An acidic protein surface poses a problem of solvation: its carboxylates are comfortable in water, and a binder that covers them must replace that water with polar partners while also fitting the nonpolar groups between them. The target here was such a protein, bovine mitochondrial adrenodoxin, and the binder was an antibody Fv.

Target sequence: SSSEDKITVHFINRDGETLTTKGKIGDSLLDVVVQNNLDIDGFGACEGTLACSTCHLIFEQHIFEKLEAITDEENDMLDLAYGLTDRSRLGCQICLTKAMDNMTVRVPDAVSDARESIDMGMNSSKIE

Starting heavy and light chains: VH: QVQLQESGPGLVKPSQTLSLTCSFSGFSLSILGMAIGWIRQPSGKGLEWLAYILYRDRTRYNPSLKSRLTISKDTSKNQVSLKITSVTAADTAVYFCARSVGGNLDYWGQGTLVTVSS VL: DIQMTQSTSSLSASVGDRVTITCRASQRISKFLAWYQQKPGKAVKLLIYYSSYLLSGVPSRFSGSGSGTDYTLTISSLQQEDFATYFCQQVYQFPLTFGQGTKLEIK

In silico complex, binder last:
Amino acid sequence: SSSEDKITVHFINRDGETLTTKGKIGDSLLDVVVQNNLDIDGFGACEGTLACSTCHLIFEQHIFEKLEAITDEENDMLDLAYGLTDRSRLGCQICLTKAMDNMTVRVPDAVSDARESIDMGMNSSKIE
Amino acid sequence: QVQLQESGPGLVKPSQTLSLTCSFSGFSLSILGMAIGWIRQPSGKGLEWLAYILYRDRTRYNPSLKSRLTISKDTSKNQVSLKITSVTAADTAVYFCARSVGGNLDYWGQGTLVTVSS
Amino acid sequence: DIQMTQSTSSLSASVGDRVTITCRASQRISKFLAWYQQKPGKAVKLLIYYSSYLLSGVPSRFSGSGSGTDYTLTISSLQQEDFATYFCQQVYQFPLTFGQGTKLEIK
């Protein structure tokens, strides 16, 4: 049935609100945001073409460790991401699997994350 | 205190290789998202981004000059070097190094003038 | 490549005036824009990042705004020390590009 091919994903938005939705296995996380009209301002501005970093998401460690290997092209775009962490990927490059059911991903607060990125060299211990 | 200082040859003859060094202190390039960039400004003109080196030795170059640029770092000396091959009078400019966080250049050196002249 | 255009190359104003400098991107840059101040003989200073956020230590008379392709830097009450050239820069995608600069002359 259609419920067997869908999983639940929790997005922590920039303001701390959790947006809970369902996505089909095989859809990208960008597809999930767009298809469910999630209110995440500016997310996916390049529509998944790897021309921007606006679909930057921060994953739980146990999920991150099992993601497909990052490509050089994705890394190049992440170099411009504000709030980069060691668990960061571009959501347009990550497709849902069954193992991701009920995972939580965090949307970096572009405003707060930009300030944290600017201050990183002064207070590096405070970056997530 | 974050500080950056450029050093260069002052005068370079056409067709030679221009070598620049950025000495920095007060931060580490091993921090995620931290980078050093090179920017130049010809006299009375705008700013042109040249190159970018970040942790894990990732490099980015301005495509209009990519074939002539090499950026490298020596973490033991806290230095970043830029080489520009086959220089012409068009390469005459003030050269800056700057720290980059997410592409934003939050600390700049004072700049060093390089003149390409026979 | 994203072209950044500052349509005004030079601007004259008096101390105390409100001054606005504009910057236009050739495509949407989603507020990934920085503003810089350059004075003769001094290091370039970052003023504003992410379109509107002041770097620590920048006077509060400076503000930034904009979205999409159109961005502004505003100085609410011009001071003598604000005589400088101001550049915008997009930090949305490589290659990173700057506007050509707006020279602010105080009279």

All structures and outcomes were computed rather than measured. Each round mutated the parent, meaning the best design up to that point. Binder residues are labelled heavy or light and numbered sequentially along each chain, not by an antibody scheme.

## Round 1: light 32

A variant with tyrosine in place of light Phe32 was built from the starting design, which had no reliable pose from which to read contacts. It was predicted to be neither a stronger nor a weaker binder and was set aside. The added hydroxyl left the pose unresolved.

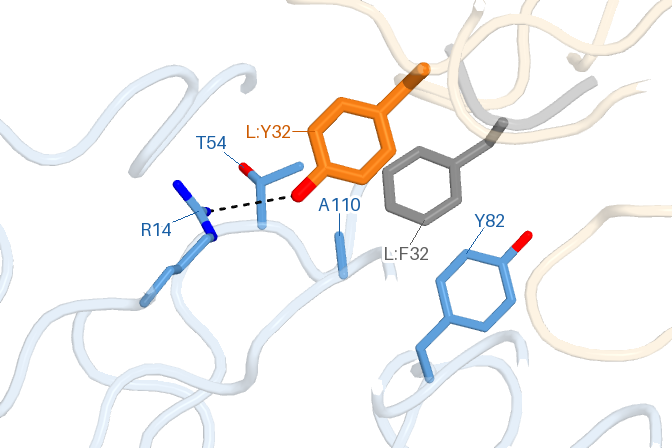
Tyrosine (orange) in place of light Phe32 (gray), with target Arg14, Thr54, Tyr82 and Ala110 in blue. Only one of the repeated predictions is pictured each time, with dashes for its possible hydrogen bonds; the discussion ignores those that don't recur across predictions.

## Round 2: light 94

With arginine in place of light Phe94, a CDR-L3 residue with no known partners, predicted binding was probably reduced, and the parent stayed. Adding positive charge opposite an acidic target did not by itself settle the pose.

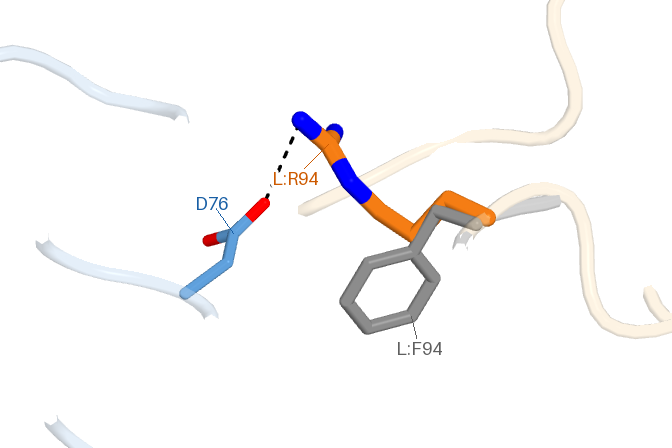
Arginine in place of light Phe94 near target Asp76, with the parent overlaid on the new pose.

## Round 3: heavy 99

The next entry, serine in place of heavy Arg99, removed a charge at the base of CDR-H3. It registered no change from the parent in predicted binding and was not kept. Neither residue could be assigned contacts.

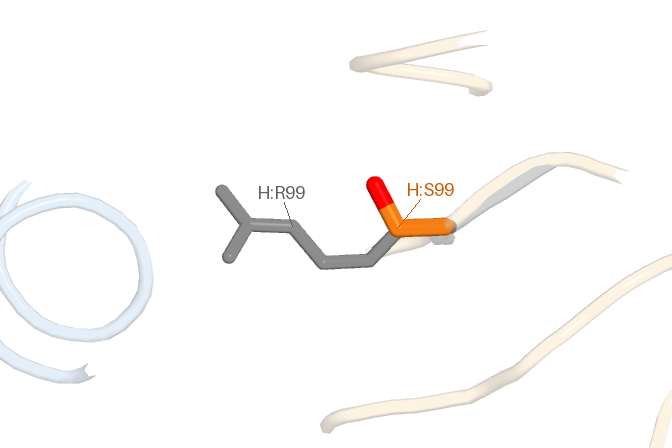
Serine in place of heavy Arg99, with the parent overlaid on the new pose and no target residue close enough to draw.

## Round 4: heavy 56, light 50 and 94

This round put histidine in place of heavy Arg56, glutamate in place of light Tyr50 and methionine in place of light Phe94. Predicted affinity fell relative to the parent, which was retained. With no dependable pose on either side, the loss could not be traced to any one mutation.

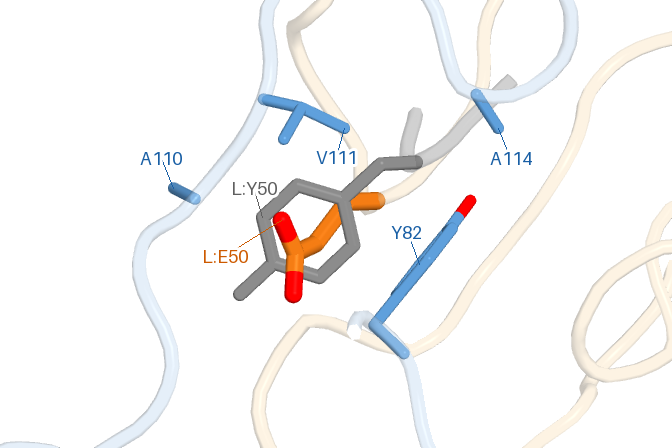
Glutamate in place of light Tyr50, with target Tyr82, Ala110, Val111 and Ala114.

## Round 5: heavy 106

Given isoleucine in place of heavy Asp106 in CDR-H3, the binder was expected, with some doubt, to bind worse, so aspartate stayed. The mutation exchanged a carboxylate for a branched hydrocarbon, but both poses were too uncertain to explain the result.

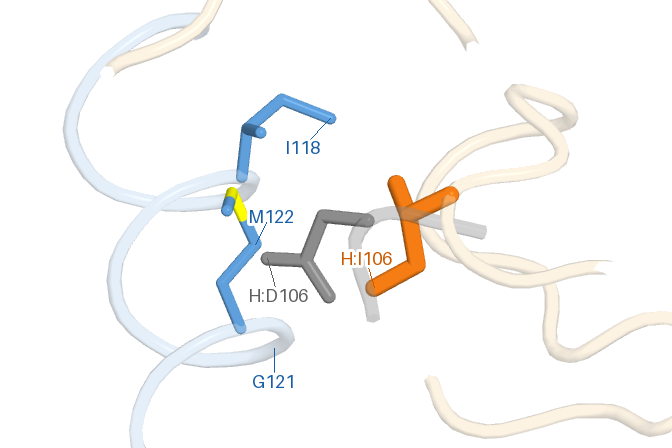
Isoleucine in place of heavy Asp106, with target Ile118, Gly121 and Met122.

## Round 6: light 55, 93 and 94

The still unplaced parent received glutamine in place of light Leu55, glycine in place of light Gln93 and tryptophan in place of light Phe94. As modelled, the variant engaged the target more strongly, and it became the parent.

A defined pose emerged. Light Trp94 lay against target Leu80 and hydrogen-bonded to the backbone of target Asp76. Light Gln55 only grazed target Arg115, as light Gly93 did target Ala51 and Leu80. An indole offers both a broad nonpolar face and an NH donor that phenylalanine lacks, making tryptophan a plausible contributor, although no variant isolated it.

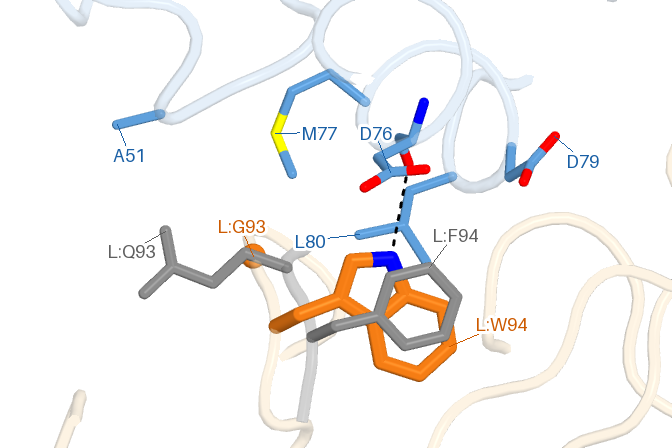
Tryptophan in place of light Phe94 and glycine in place of light Gln93, with target Ala51, Asp76, Met77, Asp79 and Leu80.

## Round 7: heavy 31

A variant was built with threonine in place of heavy Ile31, which had rested against target Ile118. It was predicted to be the weaker binder and was dropped. The pose became uncertain again, suggesting that a smaller, more polar side chain could not sustain this hydrophobic contact.

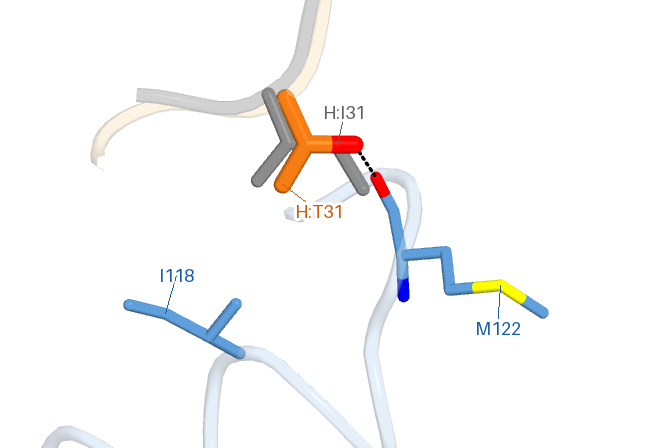
Threonine in place of heavy Ile31 near target Ile118 and Met122, with the parent overlaid on the new pose.

## Round 8: light 51

With alanine in place of light Ser51, which had no consistent target contact, predicted binding was maintained, and the parent stayed. Alanine found no steady partner either, which likely explained the tolerance. Contacts shifted elsewhere, with light Tyr49 trading target Val111 for Tyr82 and Asp113.

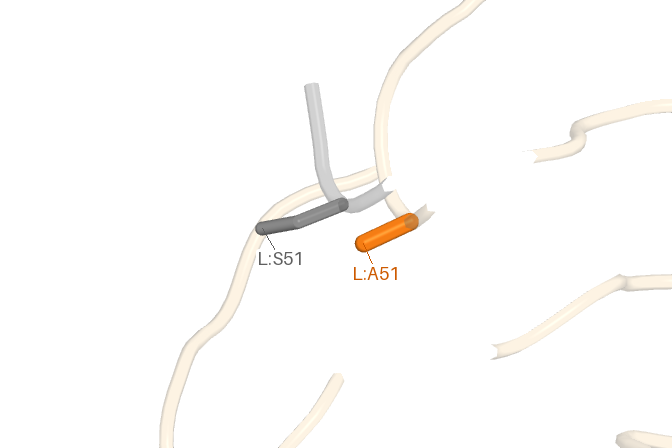
Alanine in place of light Ser51, with no target residue near enough to show.

## Round 9: heavy 32, 56 and 104

This entry combined histidine in place of heavy Leu32, leucine in place of heavy Arg56 and tryptophan in place of heavy Asn104. Heavy Leu32 had touched target Asp86, and heavy Arg56 had made a hydrogen bond to target Asn75 and a salt bridge to target Asp79. Heavy Asn104 had leaned on and hydrogen-bonded to target Tyr82.

The prediction was a large regression, and the variant was discarded. No reliable pose remained. Removing several polar partners at once may have been responsible, but the individual effects could not be separated.

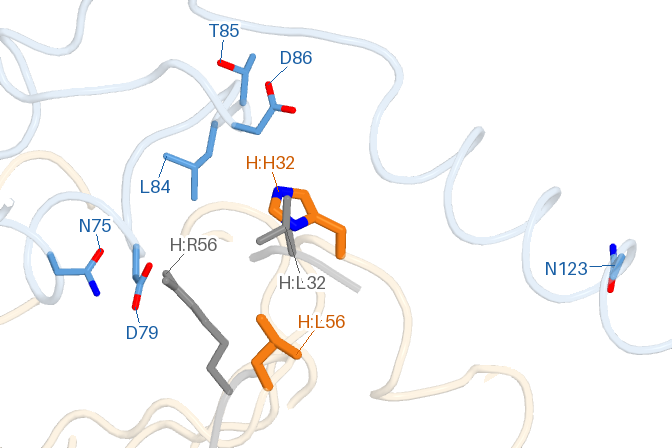
Histidine in place of heavy Leu32 and leucine in place of heavy Arg56, with target residues including Asn75, Asp79 and Asp86.

## Round 10: heavy 104

For aspartate in place of heavy Asn104, the hydrogen-bond partner of target Tyr82, predicted affinity stayed level, and asparagine was kept. Aspartate preserved that bond and added a salt bridge to target Arg115. The cost of desolvating the charges may have cancelled the gain, and heavy Met34 also lost contact with target Ile118.

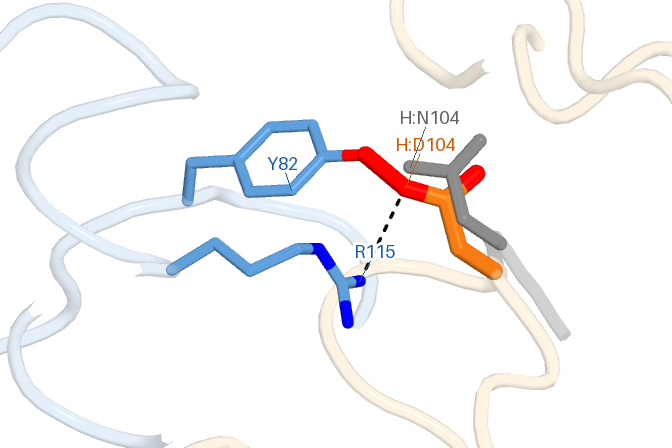
Aspartate in place of heavy Asn104, with target Tyr82 and Arg115.

## Round 11: heavy 60

The binder was given histidine in place of heavy Arg60, which had lain against target Asp76 and formed salt bridges with it and target Asp79. It was expected to bind better and became the parent.

Histidine kept the packing and hydrogen-bonded to target Asp79. Heavy Arg58 also settled against that aspartate, and heavy Leu32 against target Leu84. A compact ring may have satisfied the carboxylate with less loss of flexibility while leaving room for its neighbours.

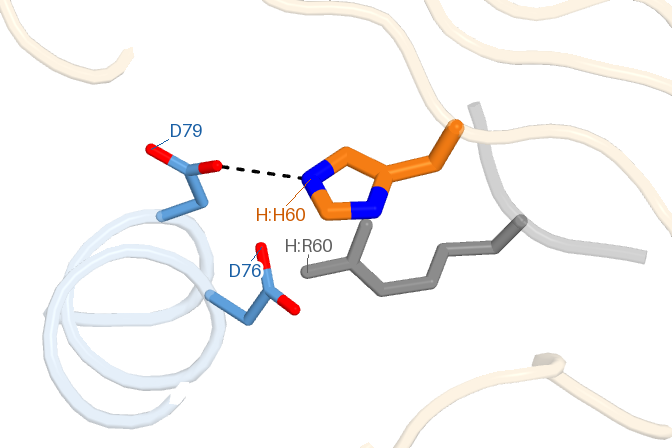
Histidine in place of heavy Arg60, with target Asp76 and Asp79.

## Round 12: light 32

This variant carried asparagine in place of light Phe32, whose ring had touched target Thr54. As modelled, it engaged the target about as strongly as the parent and was not adopted. Asparagine made no lasting contact, but new packing of heavy Ile31 and Leu32 near the target's C-terminus may have compensated.

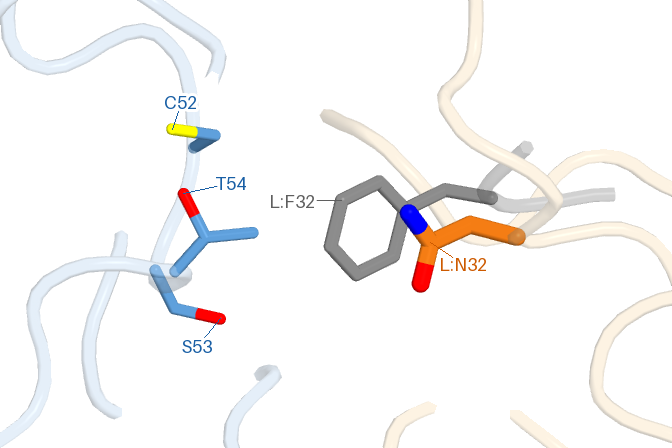
Asparagine in place of light Phe32, with target Cys52, Ser53 and Thr54.

## Round 13: heavy 102

A variant was built with isoleucine in place of heavy Gly102, which had only brushed target Leu80, Ala81 and Tyr82. It was predicted to be the stronger binder and became the parent. Isoleucine packed against target Ala81 and Tyr82, probably burying nonpolar surface that glycine, with no side chain, had left uncovered.

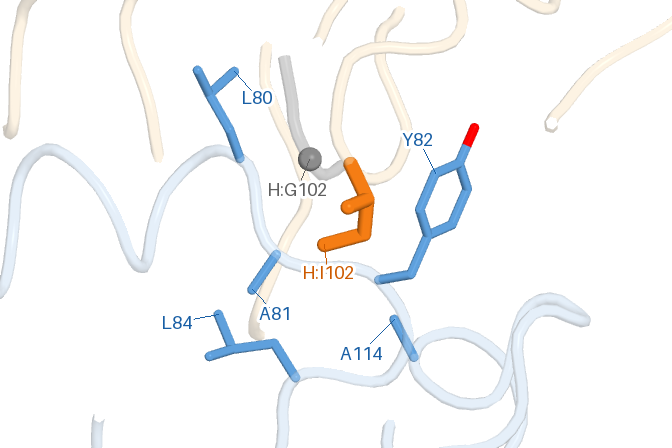
Isoleucine in place of heavy Gly102, with target Leu80, Ala81, Tyr82, Leu84 and Ala114.

## Round 14: light 50

With leucine in place of light Tyr50, which had contacted target Tyr82 and Ala110, computed binding was maintained, and the parent stayed. Leucine reached only target Tyr82, while heavy Ile102 gained contact with target Ile118. Nonpolar bulk seemed sufficient here without a ring.

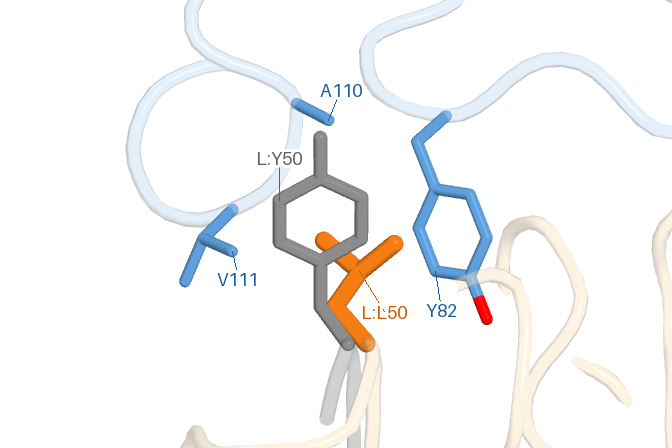
Leucine in place of light Tyr50, with target Tyr82, Ala110 and Val111.

## Round 15: heavy 32

This entry tested histidine in place of heavy Leu32 on its own; the leucine had covered target Leu84 and Thr85. Predicted binding regressed sharply, and leucine was retained.

Histidine kept both contacts and added a hydrogen bond to target Asp86, but the pose shifted. Light Tyr50 came off target Tyr82, and light Leu96 off target Leu80. Accommodating the polar ring apparently cost more in packing elsewhere than the new bonds returned, even with a salt bridge from heavy Arg56 to target Asp86.

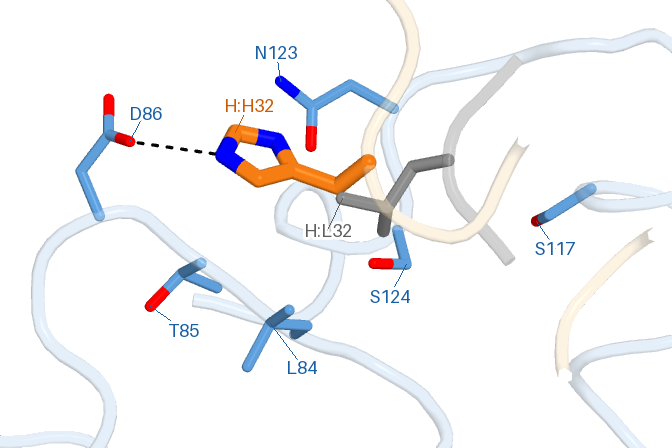
Histidine in place of heavy Leu32, with target residues including Leu84, Thr85 and Asp86.

## Round 16: light 32

Asparagine in place of light Phe32 was tried again, in a parent where the ring touched both target Thr54 and Tyr82. Predicted affinity fell steeply, and phenylalanine stayed.

Asparagine scarcely reached target Tyr82, while light Tyr53 lost target Val111 and light Leu96 lost target Leu80. This parent differed from that of round 12 only by heavy Ile102, which had perhaps favored a fit around target Tyr82 that depended on the light-chain ring.

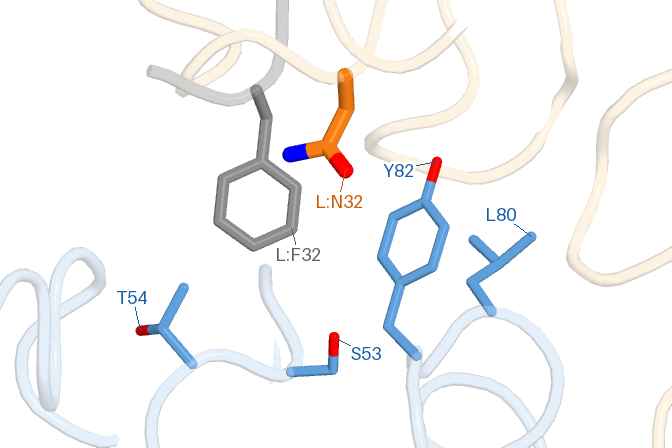
Asparagine in place of light Phe32, with target Ser53, Thr54, Leu80 and Tyr82.

## Round 17: heavy 101 and 104, light 30

The binder was given leucine in place of heavy Val101, aspartate in place of heavy Asn104 and alanine in place of light Ser30. The valine had skimmed target Ala114 and Arg115, the asparagine had hydrogen-bonded to target Tyr82, and the serine had grazed target Ala45 and Thr54. The variant was expected to bind no differently and was not kept.

Heavy Leu101 packed against target Arg115 and Ile118, with a backbone hydrogen bond to the arginine. Heavy Asp104 repeated its round 10 bonds, and light Ala30 remained peripheral. The contacts did not explain why these additions brought no gain.

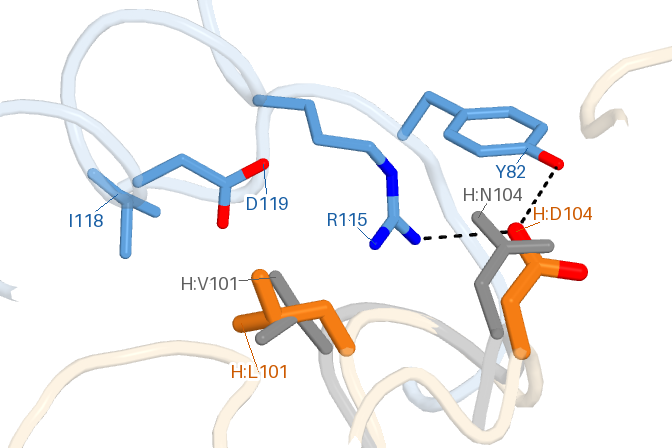
Leucine in place of heavy Val101 and aspartate in place of heavy Asn104 near target Tyr82, Arg115, Ile118 and Asp119, with the parent overlaid on the new pose.

## The resulting design

The best design came from round 13 and carried light Gln55, Gly93 and Trp94 with heavy His60 and Ile102. It was predicted to bind far better than the start, with moderate confidence in the interface.

Final heavy and light chains: VH: QVQLQESGPGLVKPSQTLSLTCSFSGFSLSILGMAIGWIRQPSGKGLEWLAYILYRDRTHYNPSLKSRLTISKDTSKNQVSLKITSVTAADTAVYFCARSVIGNLDYWGQGTLVTVSS VL: DIQMTQSTSSLSASVGDRVTITCRASQRISKFLAWYQQKPGKAVKLLIYYSSYLQSGVPSRFSGSGSGTDYTLTISSLQQEDFATYFCQQVYGWPLTFGQGTKLEIK

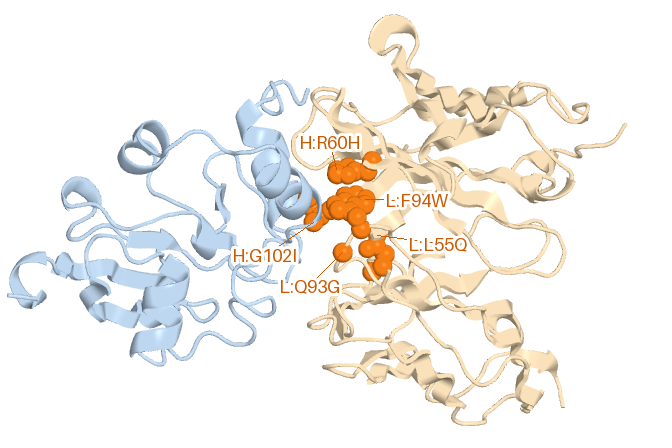
The whole final complex, with the target pale blue, the binder pale orange and side chains that differ from the start as orange spheres.

The predictions favored nonpolar cover over target Leu80, Ala81 and Tyr82, supplied by tryptophan at light 94, leucine at light 96, isoleucine at heavy 102 and an aromatic ring at light 32. Light 50 accepted tyrosine or leucine. They also favored aliphatic side chains at heavy 31, against target Ile118 and Met122, and at heavy 32, against target Leu84 and Thr85.

Polar partners completed the modelled interface. Heavy Arg58 and His60 met target Asp76 and Asp79, heavy Asp106 paired with target Arg115, and either asparagine or aspartate at heavy 104 hydrogen-bonded to target Tyr82.

The predictions disfavored the polar replacements tried at heavy 31 and 32 and, once heavy Ile102 was present, at light 32. Extra salt bridges alone did not raise predicted affinity, and the favored designs satisfied the target's acids while keeping the nonpolar packing intact.